# Side-chain swaps in a nanobody against aspartate 1-decarboxylase

This site on bacterial aspartate 1-decarboxylase mixes aspartates, arginines and small hydrophobic residues across helices, strands and loops. A binder must cover the nonpolar surface while accommodating charges of both signs. All structures and binding effects here are computed from a model's assessment of the interface, not measured.

Target sequence: MKRYLRAKLHNATVTGKELFYSGSIQLDPDLMDAVGFEPYEIVLVINLANAHRFETYINPGKRGSREVILQGGTARLGEVGDKLIIMSFVWAEALPDKPKVVFLGEGNRIEQ

Starting nanobody: EVQLVESGGGLVQAGGSLRLSCVASGINIKNRLMAWYRQPPGNERDWVATIYRPNKTLADSVKGRFTVSRDNAKNTLYLQMNSLEPEDTATYYCWDYDYVIWGQGTLVTVSS

The two are predicted to dock like this:
């Protein structure tokens, strides 16, 4: 049994920070749906601006907003404008299906 | 110029069906994240359904009654509404995630 990459949201731009909420990363449900993330799923986040790597859970935000918000303790791990890589993993006995990868561009638009 | 034009609204009795259309111009809707929203009289816009590539997500209030689809050849997004209830009365809007644009809306009135 091995741990494999299941889904990756690449170049997500931090749009906000909310220090006084429970620690999470809040994502627009449209982005969650596009990449296949679920509420409260544990993800590994890499901040490309400062090389921080941290685990947190996903909190659904406002649909259609294109927002990516660092909440609670994670608000200390980045700044608005920082680019993130957000990844989830799966445990499997054999090689699973190819990971779902979504690349984001300016304004968190979905790159085709 | 990118435009979305909704049509197919009207007056229908409870239990009836309607199909709404959203014709896009200035963009190709293939593989895009697009959605239907609705605004009941005197209320804010509510999310109804999203389509991204083959994936479809519906609001809990319409699950099992509504279906979202698209016809790439006609550059048209559809909302099939079955088993309509008076609370489905609203102006229905087509929406594009990347451009953040709305159509003019089409009014659906469901009478008891």

Numbering is sequential along each chain, not by an antibody scheme. Each trial is compared with the parent sequence, the best design so far.

At the start, binder Leu33 (CDR1) and Tyr52 (CDR2) lie against target Ile110, while framework Trp47 meets target Arg63. In CDR3, Tyr97 and Asp98 engage target Arg66 and the Asn108–Ile110 strand.

## Trial 1: D98L

D98L ranks far lower. Binder Asp98 hydrogen-bonds through its main chain to target Arg66 and Arg109, and through its side chain to the Ile110 backbone. Leucine cannot make that side-chain bond, which may be why the variant has no reliable placement.

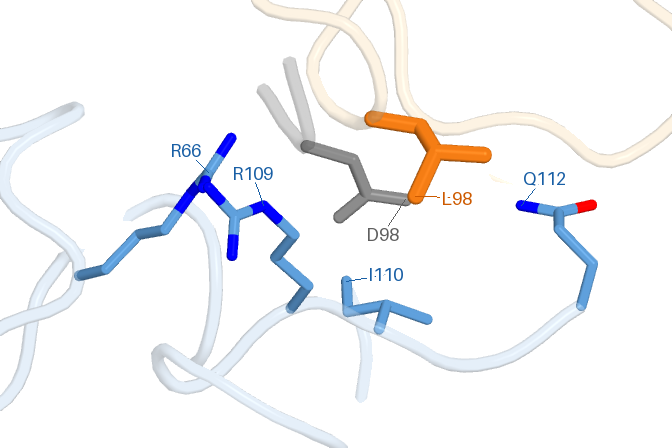
D98L near target Arg66, Arg109 and Ile110, with the old side chain gray, the new one orange and target residues blue. Throughout, dashed lines are the polar contacts of just the one model drawn; the discussion ignores those that don't recur across predictions.

## Trial 2: Y97T + D98E

With Y97T + D98E, computed binding goes down sharply. Binder Tyr97 packs against target Asp30, Leu31, Arg66, Arg109 and Ile110 and hydrogen-bonds to the Asn108 backbone. Threonine offers only a main-chain bond to Arg66. Binder Glu98 gains salt bridges to both arginines, which apparently cannot replace the ring, though the swaps are not separated.

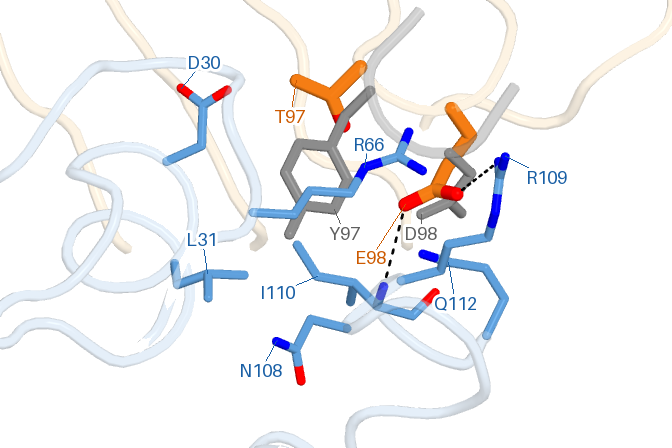
Y97T + D98E near target Asp30, Arg66, Arg109 and Ile110.

## Trial 3: L33A + D98R

L33A + D98R is predicted to diminish binding greatly, and the complex becomes uncertain. Alanine shortens the binder side chain covering target Asp30 and Ile110, while arginine brings positive charge toward target Arg66 and Arg109. Either could be responsible.

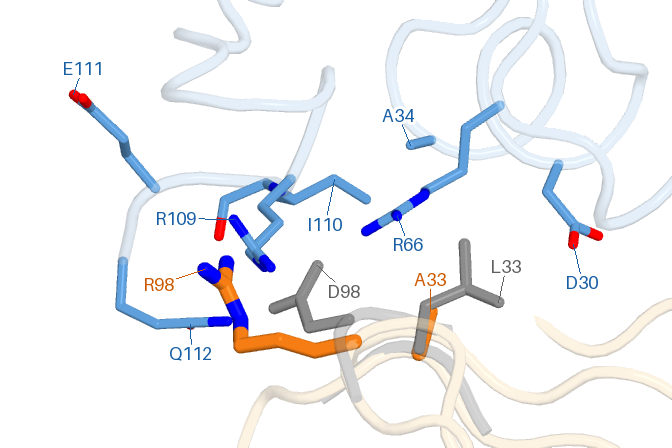
L33A + D98R laid onto the parent pose, near target Asp30, Arg109 and Ile110.

## Trial 4: T50Y

The predicted effect of T50Y is strongly negative. Binder Thr50, in CDR2, only grazes target Asp30 and Arg63. The tyrosine variant finds no dependable docking position, suggesting too little room for a ring.

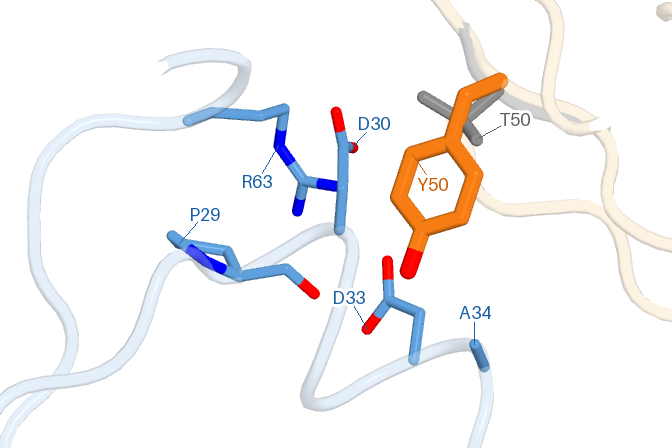
T50Y laid onto the parent pose, near target Asp30 and Arg63.

## Trial 5: Y52F

Y52F ranks higher and becomes the parent sequence. The binder's ring stays on target Ala34 and Ile110 and now also reaches Val102. Dropping the hydroxyl plausibly suits this nonpolar patch. Neighbouring binder Arg53 gains a hydrogen bond to the target's Glu111 backbone.

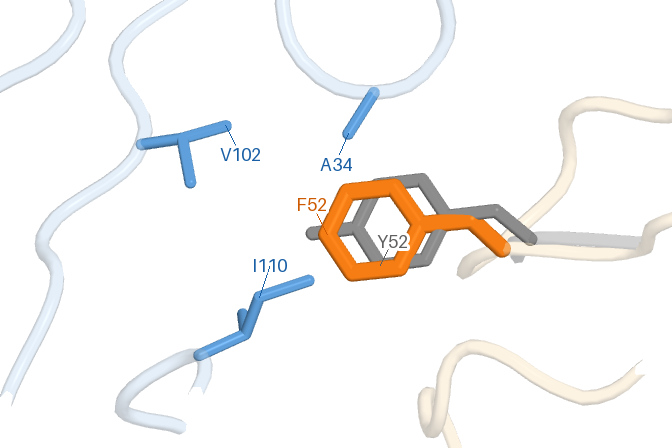
Y52F near target Ala34, Val102 and Ile110.

## Trial 6: Y97N

For Y97N, predicted binding is greatly reduced, with no trustworthy arrangement of the chains. Asparagine is probably too small to reproduce the binder tyrosine's broad packing or reach the backbone of target Asn108.

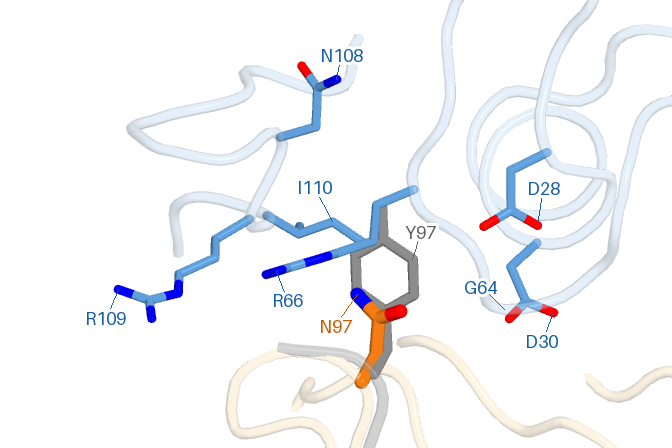
Y97N laid onto the parent pose, near target Arg66, Asn108 and Ile110.

## Trial 7: N31D + L33M

N31D + L33M ranks much lower. Binder position 31 still only brushes target Gln112, and Met33 meets target Asp30 and Ile110 as leucine does. Binder Arg53 loses its bond to target Glu111, but the contacts hardly explain so large a drop.

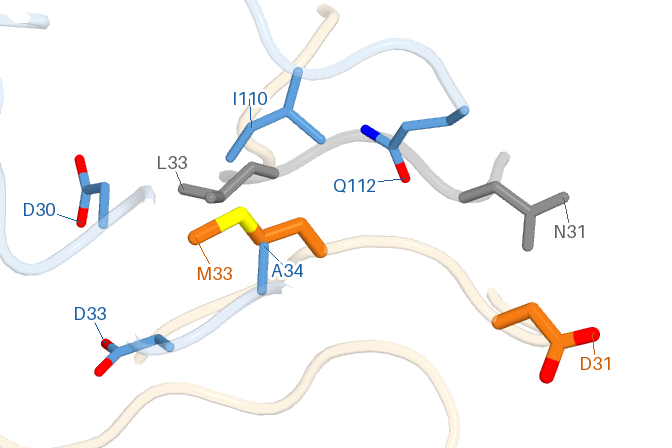
N31D + L33M near target Asp30, Ile110 and Gln112.

## Trial 8: F52Y + Y97F

Computed binding goes down steeply with F52Y + Y97F. Binder Tyr52 gives up target Val102, reversing the earlier gain. Binder Phe97 preserves the ring packing but loses the bond to the target's Asn108 backbone. That hydroxyl probably matters, although its share of the loss is not isolated.

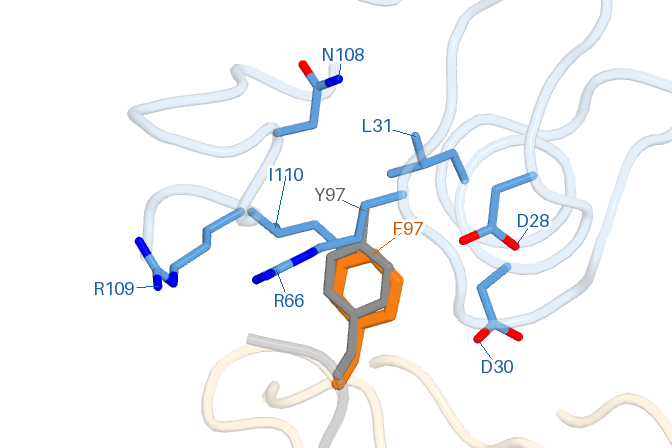
Y97F near target Asp30, Arg66, Asn108 and Ile110.

## Trial 9: T57Y + W95L

T57Y + W95L has a large negative predicted effect. In CDR2, binder Tyr57 retains threonine's packing on target Asp33 and adds a bond to its backbone. In CDR3, Leu95 loses tryptophan's contact with target Gly64. A broad ring may be needed to reach the glycine, but either swap could be at fault.

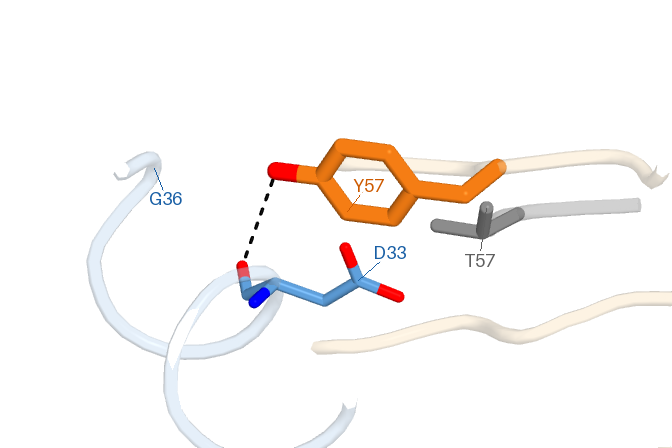
T57Y near target Asp33 and Gly36.

## Trial 10: T50W + Y97L

T50W + Y97L ranks far below the parent sequence and cannot be placed with confidence. The binder gains bulk beside target Asp30 and Arg63 and loses the ring and hydroxyl at 97. Both changes resemble earlier unfavorable ones.

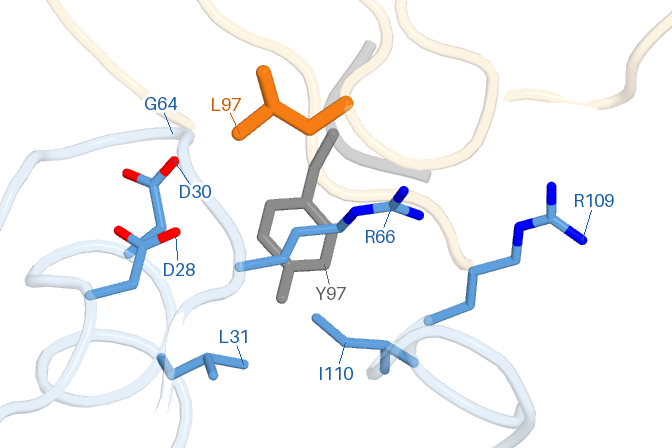
Y97L laid onto the parent pose, near target Asp30, Arg66 and Ile110.

## Trial 11: R53L + D98E

Under R53L + D98E, predicted binding is sharply reduced. Binder Leu53 loses the bond to target Glu111 and only skims Lys100. Binder Glu98 forms a salt bridge with target Arg109 but loses the Ile110 backbone bond, while binder Tyr97 leaves target Leu31. Again, added charge pairing does not offset the other changes.

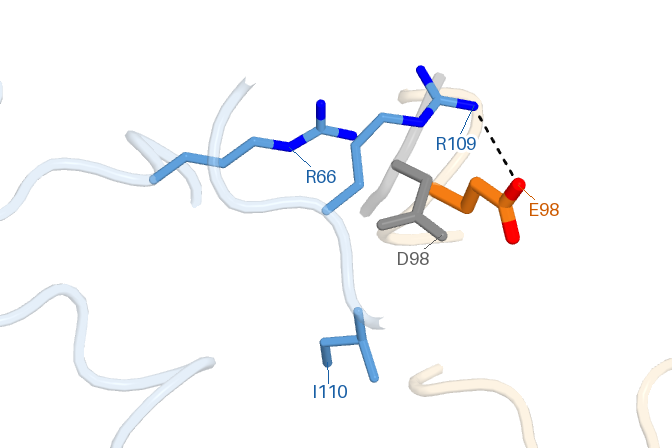
D98E near target Arg66, Arg109 and Ile110.

## Trial 12: D98N + V100D

D98N + V100D is predicted to boost binding, and both swaps are carried forward. Binder Asn98 keeps the bonds to target Arg109 and the Ile110 backbone and adds packing on Ile110. The main-chain bond to target Arg66 passes to binder Tyr97. Position 98 thus seems to need a short polar group more than a charge.

Binder Asp100, like the valine it replaces, scarcely meets target Arg66, though it could attract it at a distance. Neither swap can be credited alone. The bond from binder Arg53 to target Glu111 disappears, so it looks dispensable.

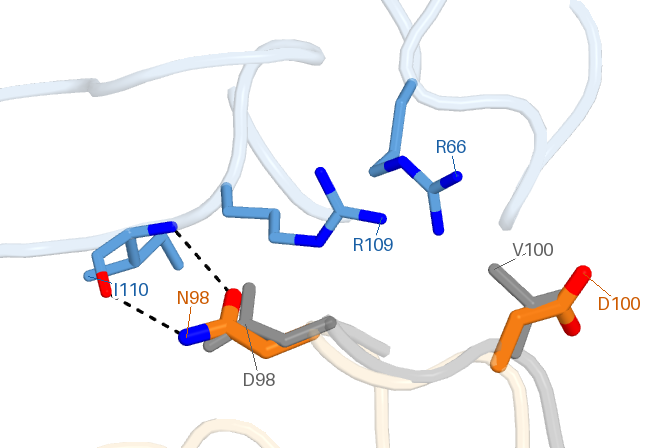
D98N + V100D near target Arg66, Arg109 and Ile110.

## Trial 13: L33E

L33E sends computed binding far down and leaves the docking unresolved. It puts a binder carboxylate where leucine packs against acidic target Asp30 and nonpolar Ile110, probably incurring both repulsion and a cost for burying charge.

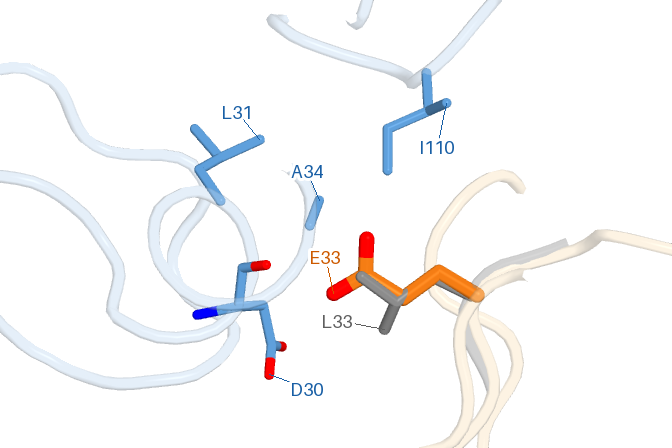
L33E laid onto the parent pose, near target Asp30 and Ile110.

## Trial 14: T50I

T50I ranks much lower. Binder Ile50 packs against target Arg63, but binder Thr57 loses target Asp33 and binder Tyr97 loses target Arg109. Even modest nonpolar bulk here appears to disturb the fit.

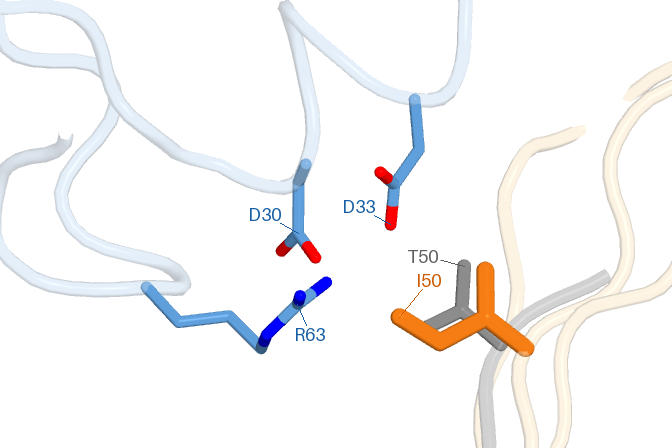
T50I near target Asp30, Asp33 and Arg63.

## Trial 15: P54D + T57D

With P54D + T57D, predicted binding is improved, giving a new parent sequence. Binder position 54 has no persistent target contact before or after. Binder Asp57 still packs on target Asp33, now with like charges close together, and gains a salt bridge to target Arg63.

Binder Thr50 now hydrogen-bonds to target Asp30 and Arg63, and binder Asn55 to the Asp33 backbone, while Tyr97 loses its bond to target Arg66. The new network may outweigh the repulsion, though replacing proline could also help by reshaping CDR2.

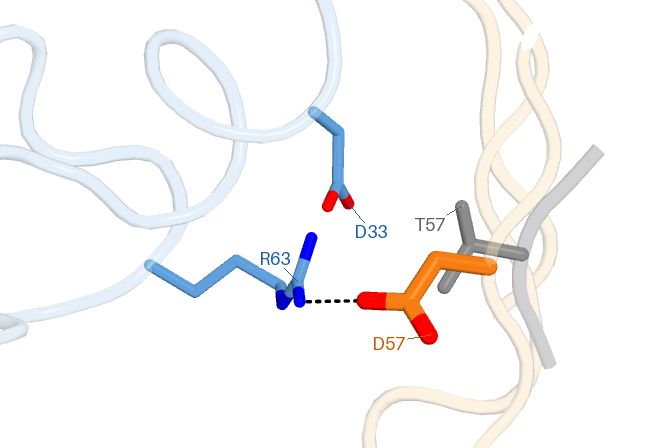
T57D near target Asp33 and Arg63.

## Trial 16: T50Y + N98I

The predicted effect of T50Y + N98I is heavily negative, and no credible complex emerges. The binder loses the threonine that bridges target Asp30 and Arg63 and the amide that bonds to the Ile110 backbone. Either loss might suffice.

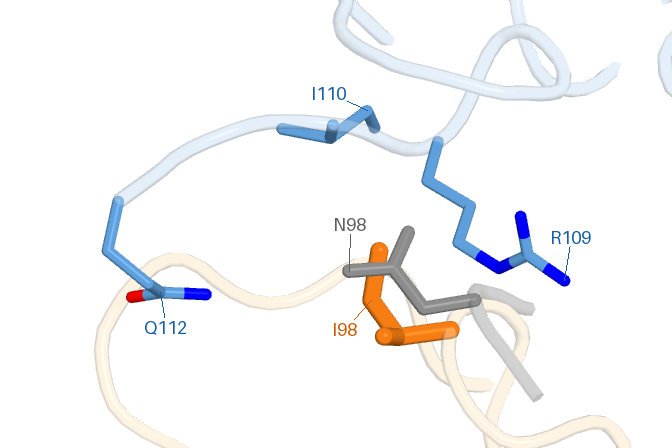
N98I laid onto the parent pose, near target Arg109 and Ile110.

## Trial 17: F52D

F52D is predicted to diminish binding severely, leaving the nanobody's position uncertain. A short, charged side chain is presumably a poor substitute for the ring covering target Ala34, Val102 and Ile110.

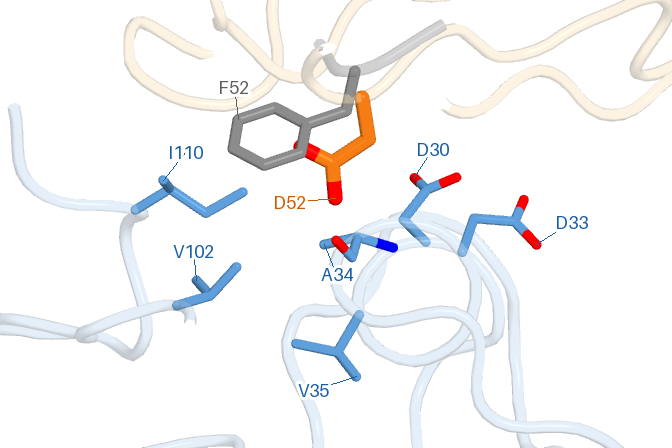
F52D laid onto the parent pose, near target Ala34, Val102 and Ile110.

## Trial 18: T50H + F52G

T50H + F52G ranks far lower, without a well-defined complex. Histidine may crowd target Asp30 and Arg63, while glycine removes the binder's cover over the nonpolar patch. Their effects cannot be separated.

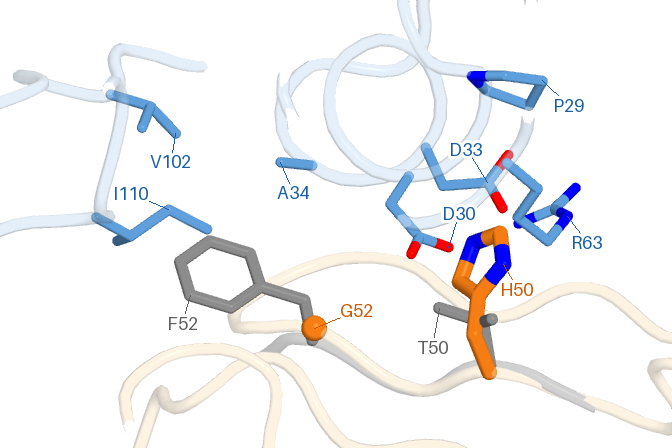
T50H + F52G laid onto the parent pose, near target Asp30, Arg63, Val102 and Ile110.

## Trial 19: Y97R

For Y97R, computed binding goes down substantially and the placement is unreliable. Arginine might pair with target Asp30, but it lacks the aromatic ring and brings like charge toward target Arg66.

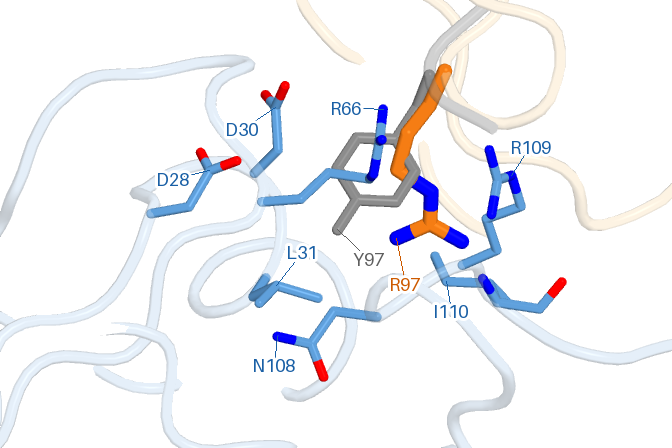
Y97R laid onto the parent pose, near target Asp30, Arg66 and Ile110.

## The resulting design

The best design, from trial 15, carries Y52F + P54D + T57D + D98N + V100D. It ranks far higher than the start, and its interface is predicted with confidence.

Final nanobody: EVQLVESGGGLVQAGGSLRLSCVASGINIKNRLMAWYRQPPGNERDWVATIFRDNKDLADSVKGRFTVSRDNAKNTLYLQMNSLEPEDTATYYCWDYNYDIWGQGTLVTVSS

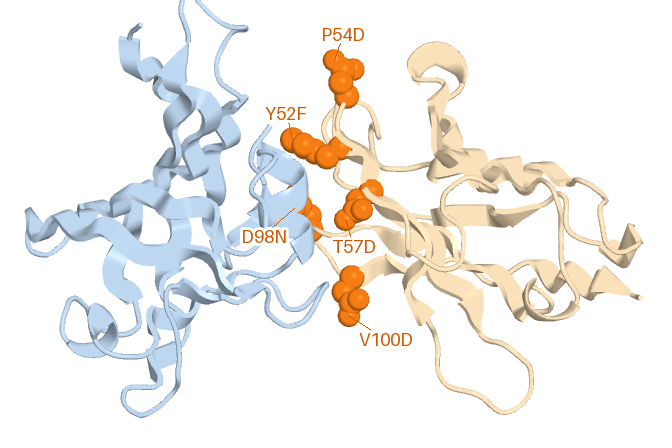
The final complex, with the target pale blue, the binder pale orange and side chains that differ from the start as orange spheres.

## What the predictions favor

The predictions favor nonpolar cover around target Ile110, from binder Leu33 and from Phe52, which also spans Ala34 and Val102. They favor tyrosine at 97, combining broad packing with a bond to the target's Asn108 backbone, and a short polar residue at 98 to bond to the Ile110 backbone.

Around target Asp30, Arg63 and Gly64, they favor a small hydroxyl side chain at binder position 50, with Trp47 and Trp95 retained. Binder Asp57 pairs with Arg63, though its benefit, like those of Asp54, Asn98 and Asp100, is seen only in combination.

They disfavor added bulk at 50, acids at 33 or 52, nonpolar side chains at 98 and replacement of Tyr97. Extra salt bridges do not rescue the variants that give up packing and backbone hydrogen bonds.